Interviewer: The target is a DUF4258 domain-containing protein from Actinomycetes: MRIRVTRSARKYRIGNGHIIAALVSADAPIIDGDARTYVGVDDRGVALEIVVVPDDRRPGGWAVIHAMPTSYRIRSVGGEHREG

The starting nanobody, numbered sequentially along its chain, is: QVQLQESGGGLVQAGGSLRLSCAASGTTLSDNLNGWYRQAPGKEREFVATINTRGSTYYADSVKGRFTISRDNAKNTVYLQMNSLKPEDTAVYYCAVFSRSINGPDYWGQGTQVTVSS

The predicted pose of the binder on its target:
């Protein structure tokens, strides 16, 4: 799998190595149109939510447009505990 | 309406064993990433083990070879078998479920106390 990490995916400052570790450990993605969403655990034990789309610069490649710890997800009042 | 109920904690002598269980309702464990985390007094919550939808497992270095995560899909329950327990394993242990939906919530149990005495 050829992967390019885009500027938009760097919002949460997850290093490329951690993104790749979580992708390798994840199961099949949730598919929604062009986008594929992975949830996996990286080399530090951090659960990551990662979204890729087809890379318009490299046919057959993927561009990571989002990479975030699942602990950072928006939650309802009285909801989920955040983890670093 | 997702509920996670941990059980199996207690007091045990060093070198002993415990099996923790986490029974889930309102979600199917095998459709999501499941994990065990622990928090000792005065410390941050730390990773222990995960099991993914394919059954692949991953462990913190501190527990490799002593702890085993497993899942019974028919019972919708995830387990943590803890062997060769040490006083430093003393903590509240939490079951976690990480949603595969983008921006979906994480779910956490209430925790079960494990105390390992010398």
């Amino acid at each position: 799998m050829r992967i390019r990490v885009t500027r938009s995916a760097r919002k949460y400052r997850i290093g490329n190595g951690h993104i790749i570790a979580a992708l390798v450990s994840a199961d099949a993605p949730i598919i929604d149109g062009d986008a594929r969403t992975y949830v996996g655990v990286d080399d530090r034990g951090v659960a990551l939510e990662i979204v890729v789309v087809p890379d318009d610069r490299r046919p057959g490649g993927w561009a990571v447009i989002h990479a975030m710890p699942t602990s950072y997800r928006i939650r309802s009042v009285g909801g989920e505990h955040r983890e670093g | 309406q997702v509920q996670l109920q941990e059980s199996g904690g207690g007091l045990v002598q060093a070198g002993g064993s415990l099996r923790l269980s986490c029974a889930a309702s309102g979600t199917t464990l095998s459709d999501n990433l499941n994990g065990w985390y622990r928090q000792a007094p005065g410390k941050e919550r730390e990773f222990v083990a995960t099991i993914n939808t394919r059954g692949s497992t991953y462990y913190a270095d501190s527990v490799k070879g002593r702890f085993t995560i497993s899942r019974d899909n028919a019972k919708n329950t995830v387990y943590l078998q803890m062997n060769s327990l040490k006083p430093e394993d003393t903590a509240v242990y939490y079951c976690a479920v990480f949603s595969r939906s983008i921006n979906g919530p994480d779910y956490w149990g209430q925790g079960t106390q494990v105390t390992v005495s010398s």

Designer: All structures and binding outcomes here are computer predictions, not measurements.

Interviewer: Does R100S, in CDR3, reduce the binder's affinity for the target?

Designer: Yes, it reduces the predicted affinity. The arginine hydrogen-bonds to the backbone of target A28 and rests against target I30. Serine is probably too short for either job, and the variant has no reliable pose. The starting design remains the incumbent.

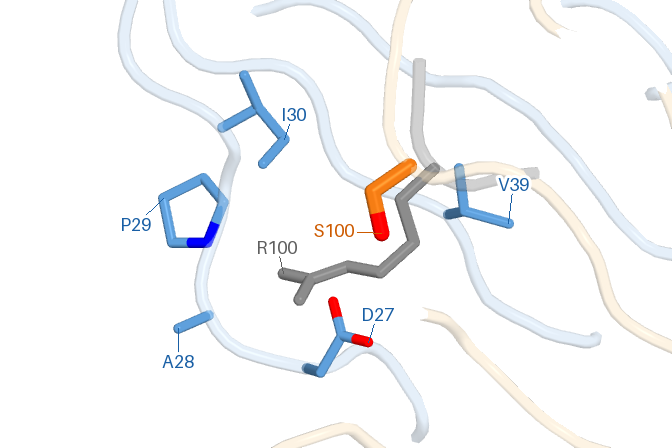
R100S near target A28 and I30, with the old side chain gray, the new one orange and target residues blue. These views use one predicted model apiece and draw its polar contacts as dashes; the discussion ignores those that don't recur across predictions.

Interviewer: Gain, loss or no change from S99W, next door?

Designer: A predicted loss. The serine's backbone hydrogen-bonds to target R73. Tryptophan has the same backbone atoms, but its bulk may disturb the loop; its placement is uncertain.

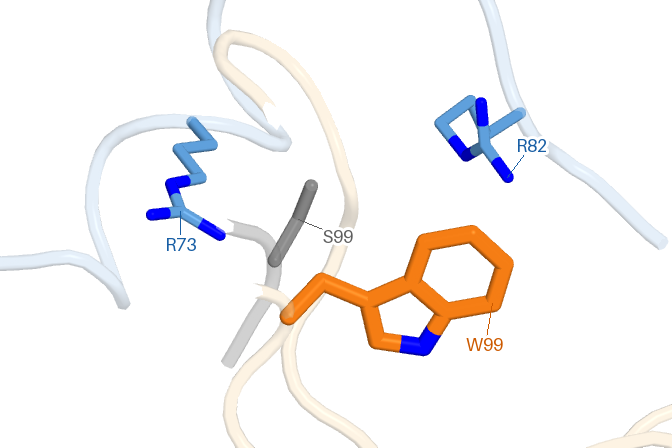
S99W beside target R73 and R82.

Interviewer: Could N52D, in CDR2, cost the binder some of its grip?

Designer: Yes, the modelled grip loosens. The asparagine hydrogen-bonds to the backbone of target S25 and lies against target D27. No clear pose emerges, but aspartate lacks the amide donor and would plausibly repel D27.

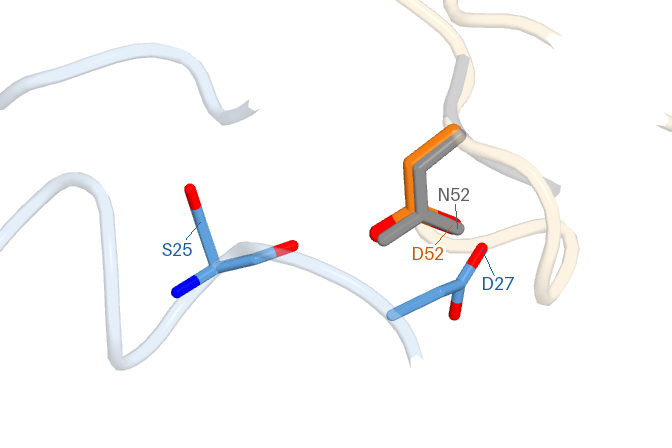
N52D overlaid on the incumbent's pose, near target S25 and D27.

Interviewer: Estimate whether T53H, also in CDR2, improves, impairs or maintains binding.

Designer: It likely impairs it, by this prediction. Threonine nestles against target D27, bonding through both backbone and side chain. The variant cannot be placed reliably; perhaps a ring fits poorly where a small hydroxyl sits.

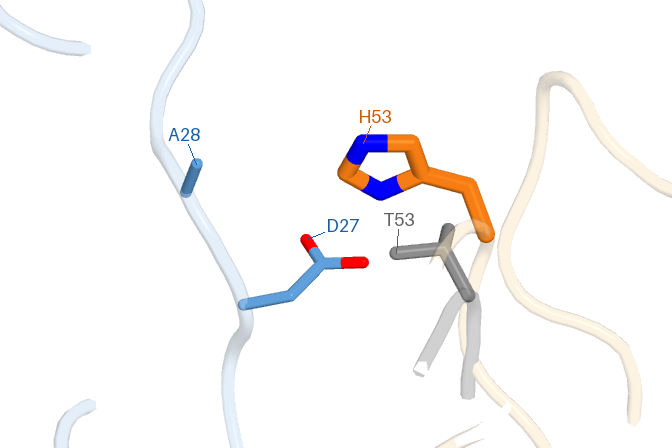
T53H beside target D27 and A28.

Interviewer: Is D106R, in CDR3, a neutral change for binding?

Designer: No, it's predicted to be detrimental. The aspartate touches and hydrogen-bonds to target T70 and forms a salt bridge with target R73. The new pose is uncertain, but reversing the charge probably turns that attraction into repulsion.

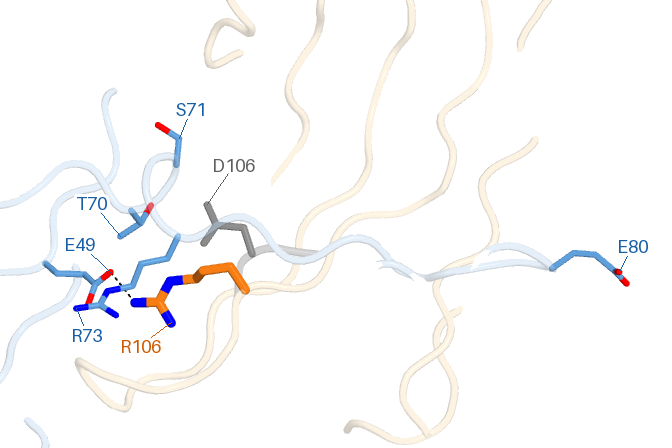
D106R near target T70, S71 and R73.

Interviewer: Does S99E, in CDR3, reduce affinity?

Designer: Yes, computed affinity falls. Glutamate might seem a natural partner for target R73, which the serine's backbone bonds to, yet no dependable pose results. Since tryptophan also loses, this position may need a small residue.

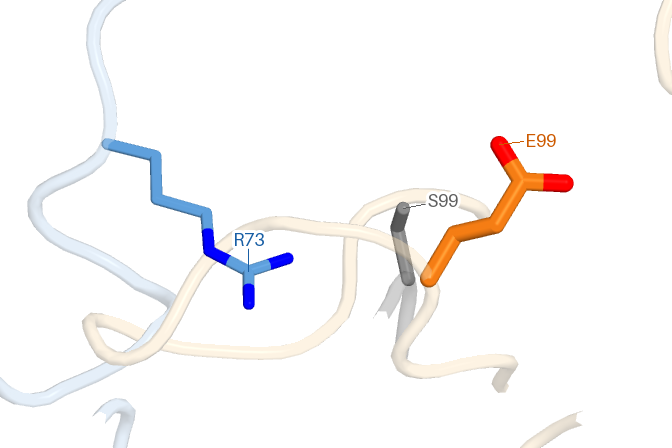
S99E overlaid on the incumbent's pose, near target R73.

Interviewer: Gain, loss or no change from G104F/D106S, both in CDR3?

Designer: A predicted loss. Target R73 engages both the glycine's backbone and the aspartate's charge. Serine gives up that charge, and phenylalanine could restrict the loop. With paired changes and an unresolved pose, neither can be singled out.

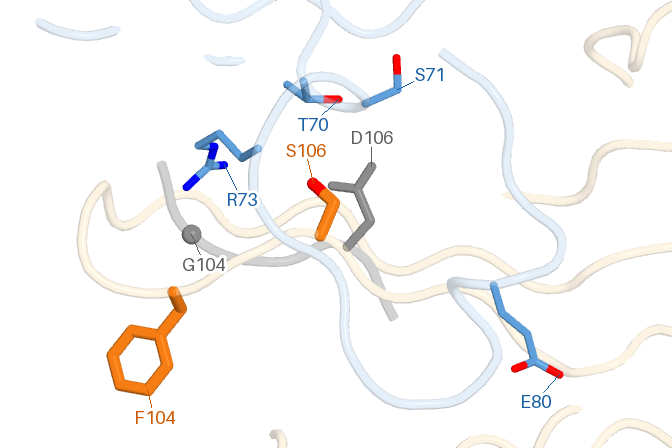
G104F/D106S near target T70, S71 and R73.

Interviewer: Could Y58I/N103F, spanning CDR2 and CDR3, cost some grip?

Designer: Yes, the grip is expected to loosen. The tyrosine hydrogen-bonds to the backbone of target D43, and the asparagine's backbone to target E49. Both replacements remove polar groups and the pose becomes doubtful; either could be responsible.

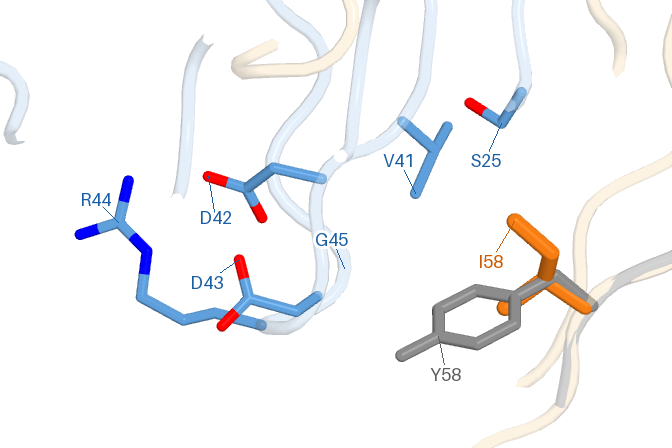
Y58I overlaid on the incumbent's pose, near target V41, D43 and R44.

Interviewer: Would you estimate that R54G/S101H, in CDR2 and CDR3, improves, impairs or maintains binding?

Designer: It likely improves it, as modelled, and this becomes the incumbent. Glycine gives up the arginine's salt bridge to target D27 but keeps the backbone hydrogen bond. The serine only grazes target E49 and R73, whereas histidine bonds to R73 through its backbone. Binder F47 also gains contact with target R44. The loops may sit better, though neither change is tested alone.

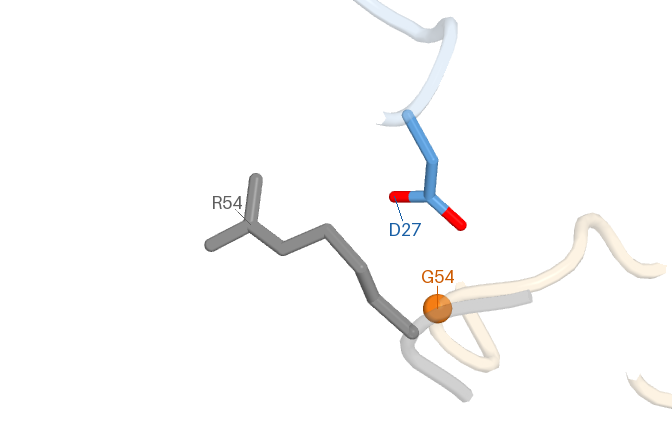
R54G beside target D27.

Interviewer: Is L33Q, in CDR1, neutral?

Designer: No, it's predicted to be severely detrimental. Leucine lies on the target strand at V39, G40 and V41. The variant finds no convincing pose, so in this design glutamine may sacrifice hydrophobic packing without satisfying its polar amide.

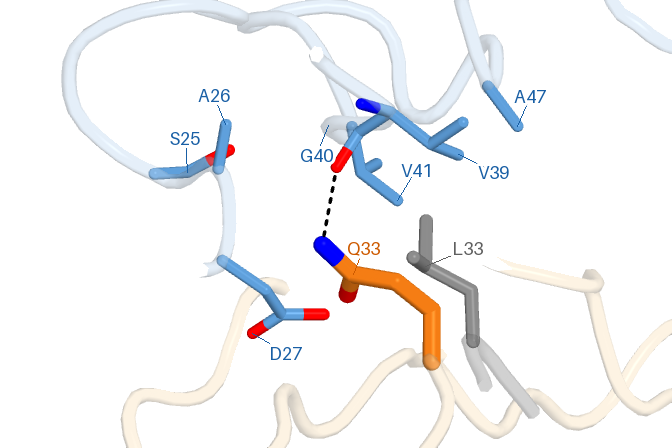
L33Q near target S25, V39, G40 and V41.

Interviewer: Does F98W/H101W, within CDR3, reduce affinity?

Designer: Yes, predicted affinity drops sharply. The phenylalanine rests on target A47, and the histidine's backbone bonds to target R73. The tryptophans may overcrowd the interface, but the pose is unreliable and their effects cannot be separated.

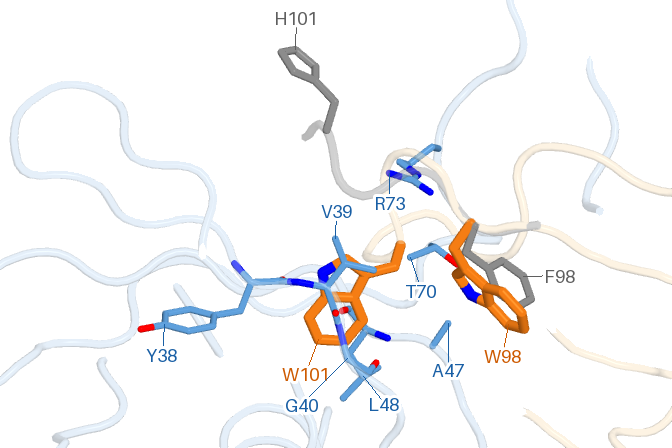
F98W/H101W overlaid on the incumbent's pose, near target A47 and R73.

Interviewer: Gain, loss or no change from I102G, in CDR3?

Designer: A predicted gain, so it joins R54G/S101H in the incumbent. Isoleucine's packing against target T37 and E49 gives way to a backbone hydrogen bond from glycine to target R73. Binder H101 trades its R73 bond for contact with target I30, and binder F47 leaves target R44. Shedding bulk may let the loop settle more comfortably.

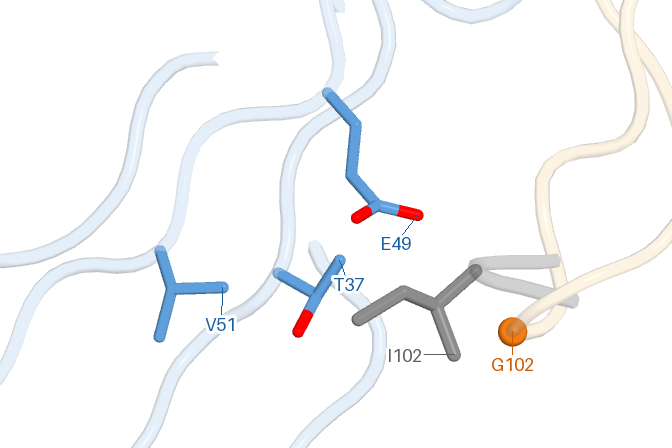
I102G near target T37, E49 and V51.

Interviewer: Could L33Q, in CDR1, cost this incumbent some grip?

Designer: No, the modelled grip tightens, and the change is kept. Like leucine, glutamine lies against target V39 and G40; it leaves V41 but hydrogen-bonds to the backbones of target S25 and V39. Binder F98 now covers V41, binder R100 bonds to the backbone of target P29, and the bond to target R73 passes from binder G102 back to H101. Binder T53 loses its packing and backbone bond with target D27.

Only I102G distinguishes this from the earlier L33Q trial, so a more flexible CDR3 may permit a fit that satisfies the amide.

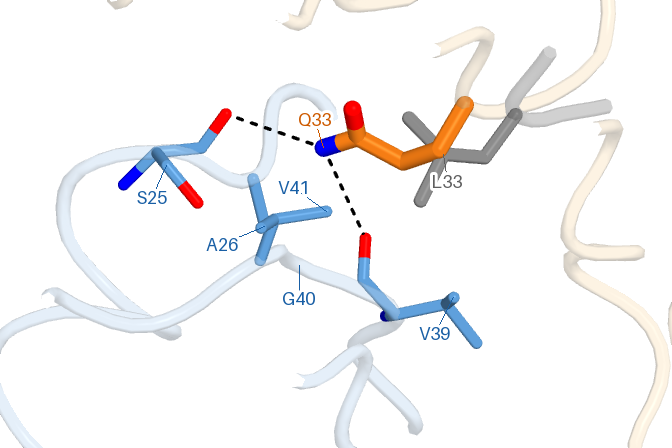
L33Q near target S25, V39 and G40.

Interviewer: Estimate whether G104Q, in CDR3, improves, impairs or maintains binding.

Designer: It likely maintains predicted binding, and the incumbent keeps its glycine. Both residues bond to target R73 through their backbone, which may explain why the added side chain matters little.

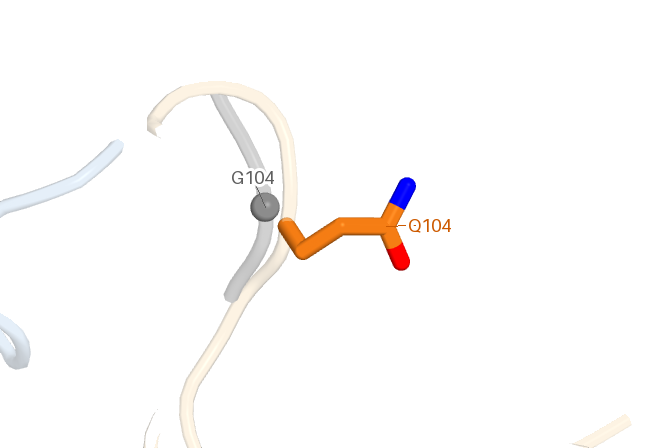
G104Q, with no target residue close enough to be drawn.

Interviewer: Is G54Y/Y58M, within CDR2, neutral?

Designer: No, it's computed to be highly detrimental. The glycine's backbone bonds to target D27, while binder Y58 now bonds to the backbone of target V24 and leans on S25. Methionine lacks the hydroxyl, and a ring at 54 could strain the loop. Without a trustworthy pose, either explanation remains open.

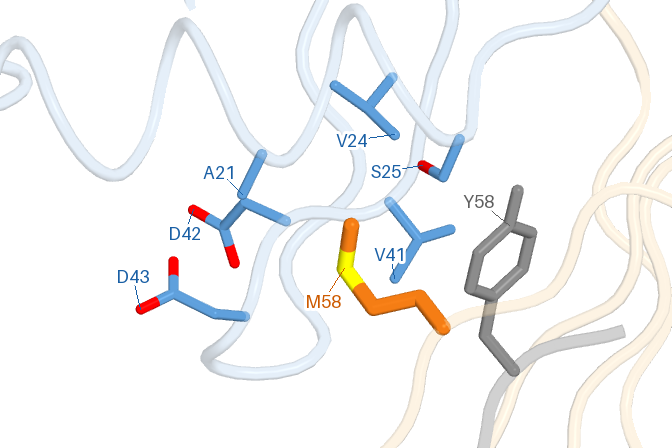
Y58M near target V24, S25 and D43.

Interviewer: Does G102L, in CDR3, reduce affinity?

Designer: Yes, it greatly reduces the predicted affinity. Glycine now only brushes target E49 and R73. Leucine packs against target T37, E49 and V51 and makes a backbone bond to R73, but binder D106 loses its salt bridge with that arginine. Filling this space apparently costs more than it earns, consistent with glycine outperforming isoleucine.

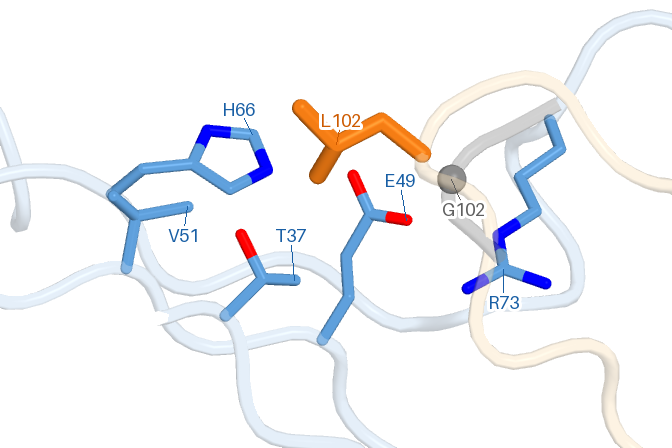
G102L near target T37, E49, V51 and R73.

Interviewer: Gain, loss or no change from D106N, in CDR3?

Designer: A large predicted loss. The aspartate hydrogen-bonds to target T70 and the backbone of S71, and pairs with target R73. Asparagine has nearly the same shape yet yields no secure pose, suggesting that the negative charge is what matters.

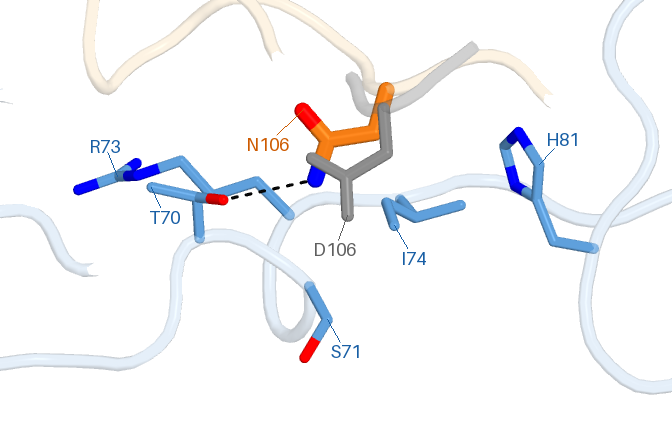
D106N near target T70, S71 and R73.

Interviewer: Which design is best overall?

Designer: The one carrying L33Q/R54G/S101H/I102G, predicted to bind far better than the start, with a confidently modelled interface: QVQLQESGGGLVQAGGSLRLSCAASGTTLSDNQNGWYRQAPGKEREFVATINTGGSTYYADSVKGRFTISRDNAKNTVYLQMNSLKPEDTAVYYCAVFSRHGNGPDYWGQGTQVTVSS

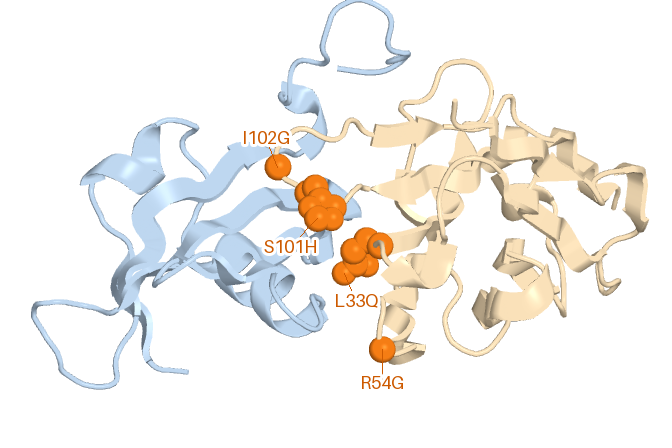
The final complex, with the target pale blue, the binder pale orange and side chains that differ from the start as orange spheres.

Interviewer: What does this target want from a binder?

Designer: The predictions favor a CDR3 that holds target R73 with a negative charge at 106 and backbone bonds from 99, 101 and 104. They prefer a small serine at 99, a long arginine at 100 and glycine at 102. With that glycine present, glutamine at 33 is favored for bonding to the target's backbone.

Along target V24 to D27, they favor a neutral amide at binder 52 and a small hydroxyl at 53. Binder G54, Y58, F98 and H101 are worth retaining, though tested only in pairs. The framework's Y37 and F47 meet target G45, and its R45 and W108 meet target E83, but no trial probes them.

The predictions argue against bulk at 99 or 102, an acid at 52 and losing the charge at 106, even where a larger side chain offers more contact.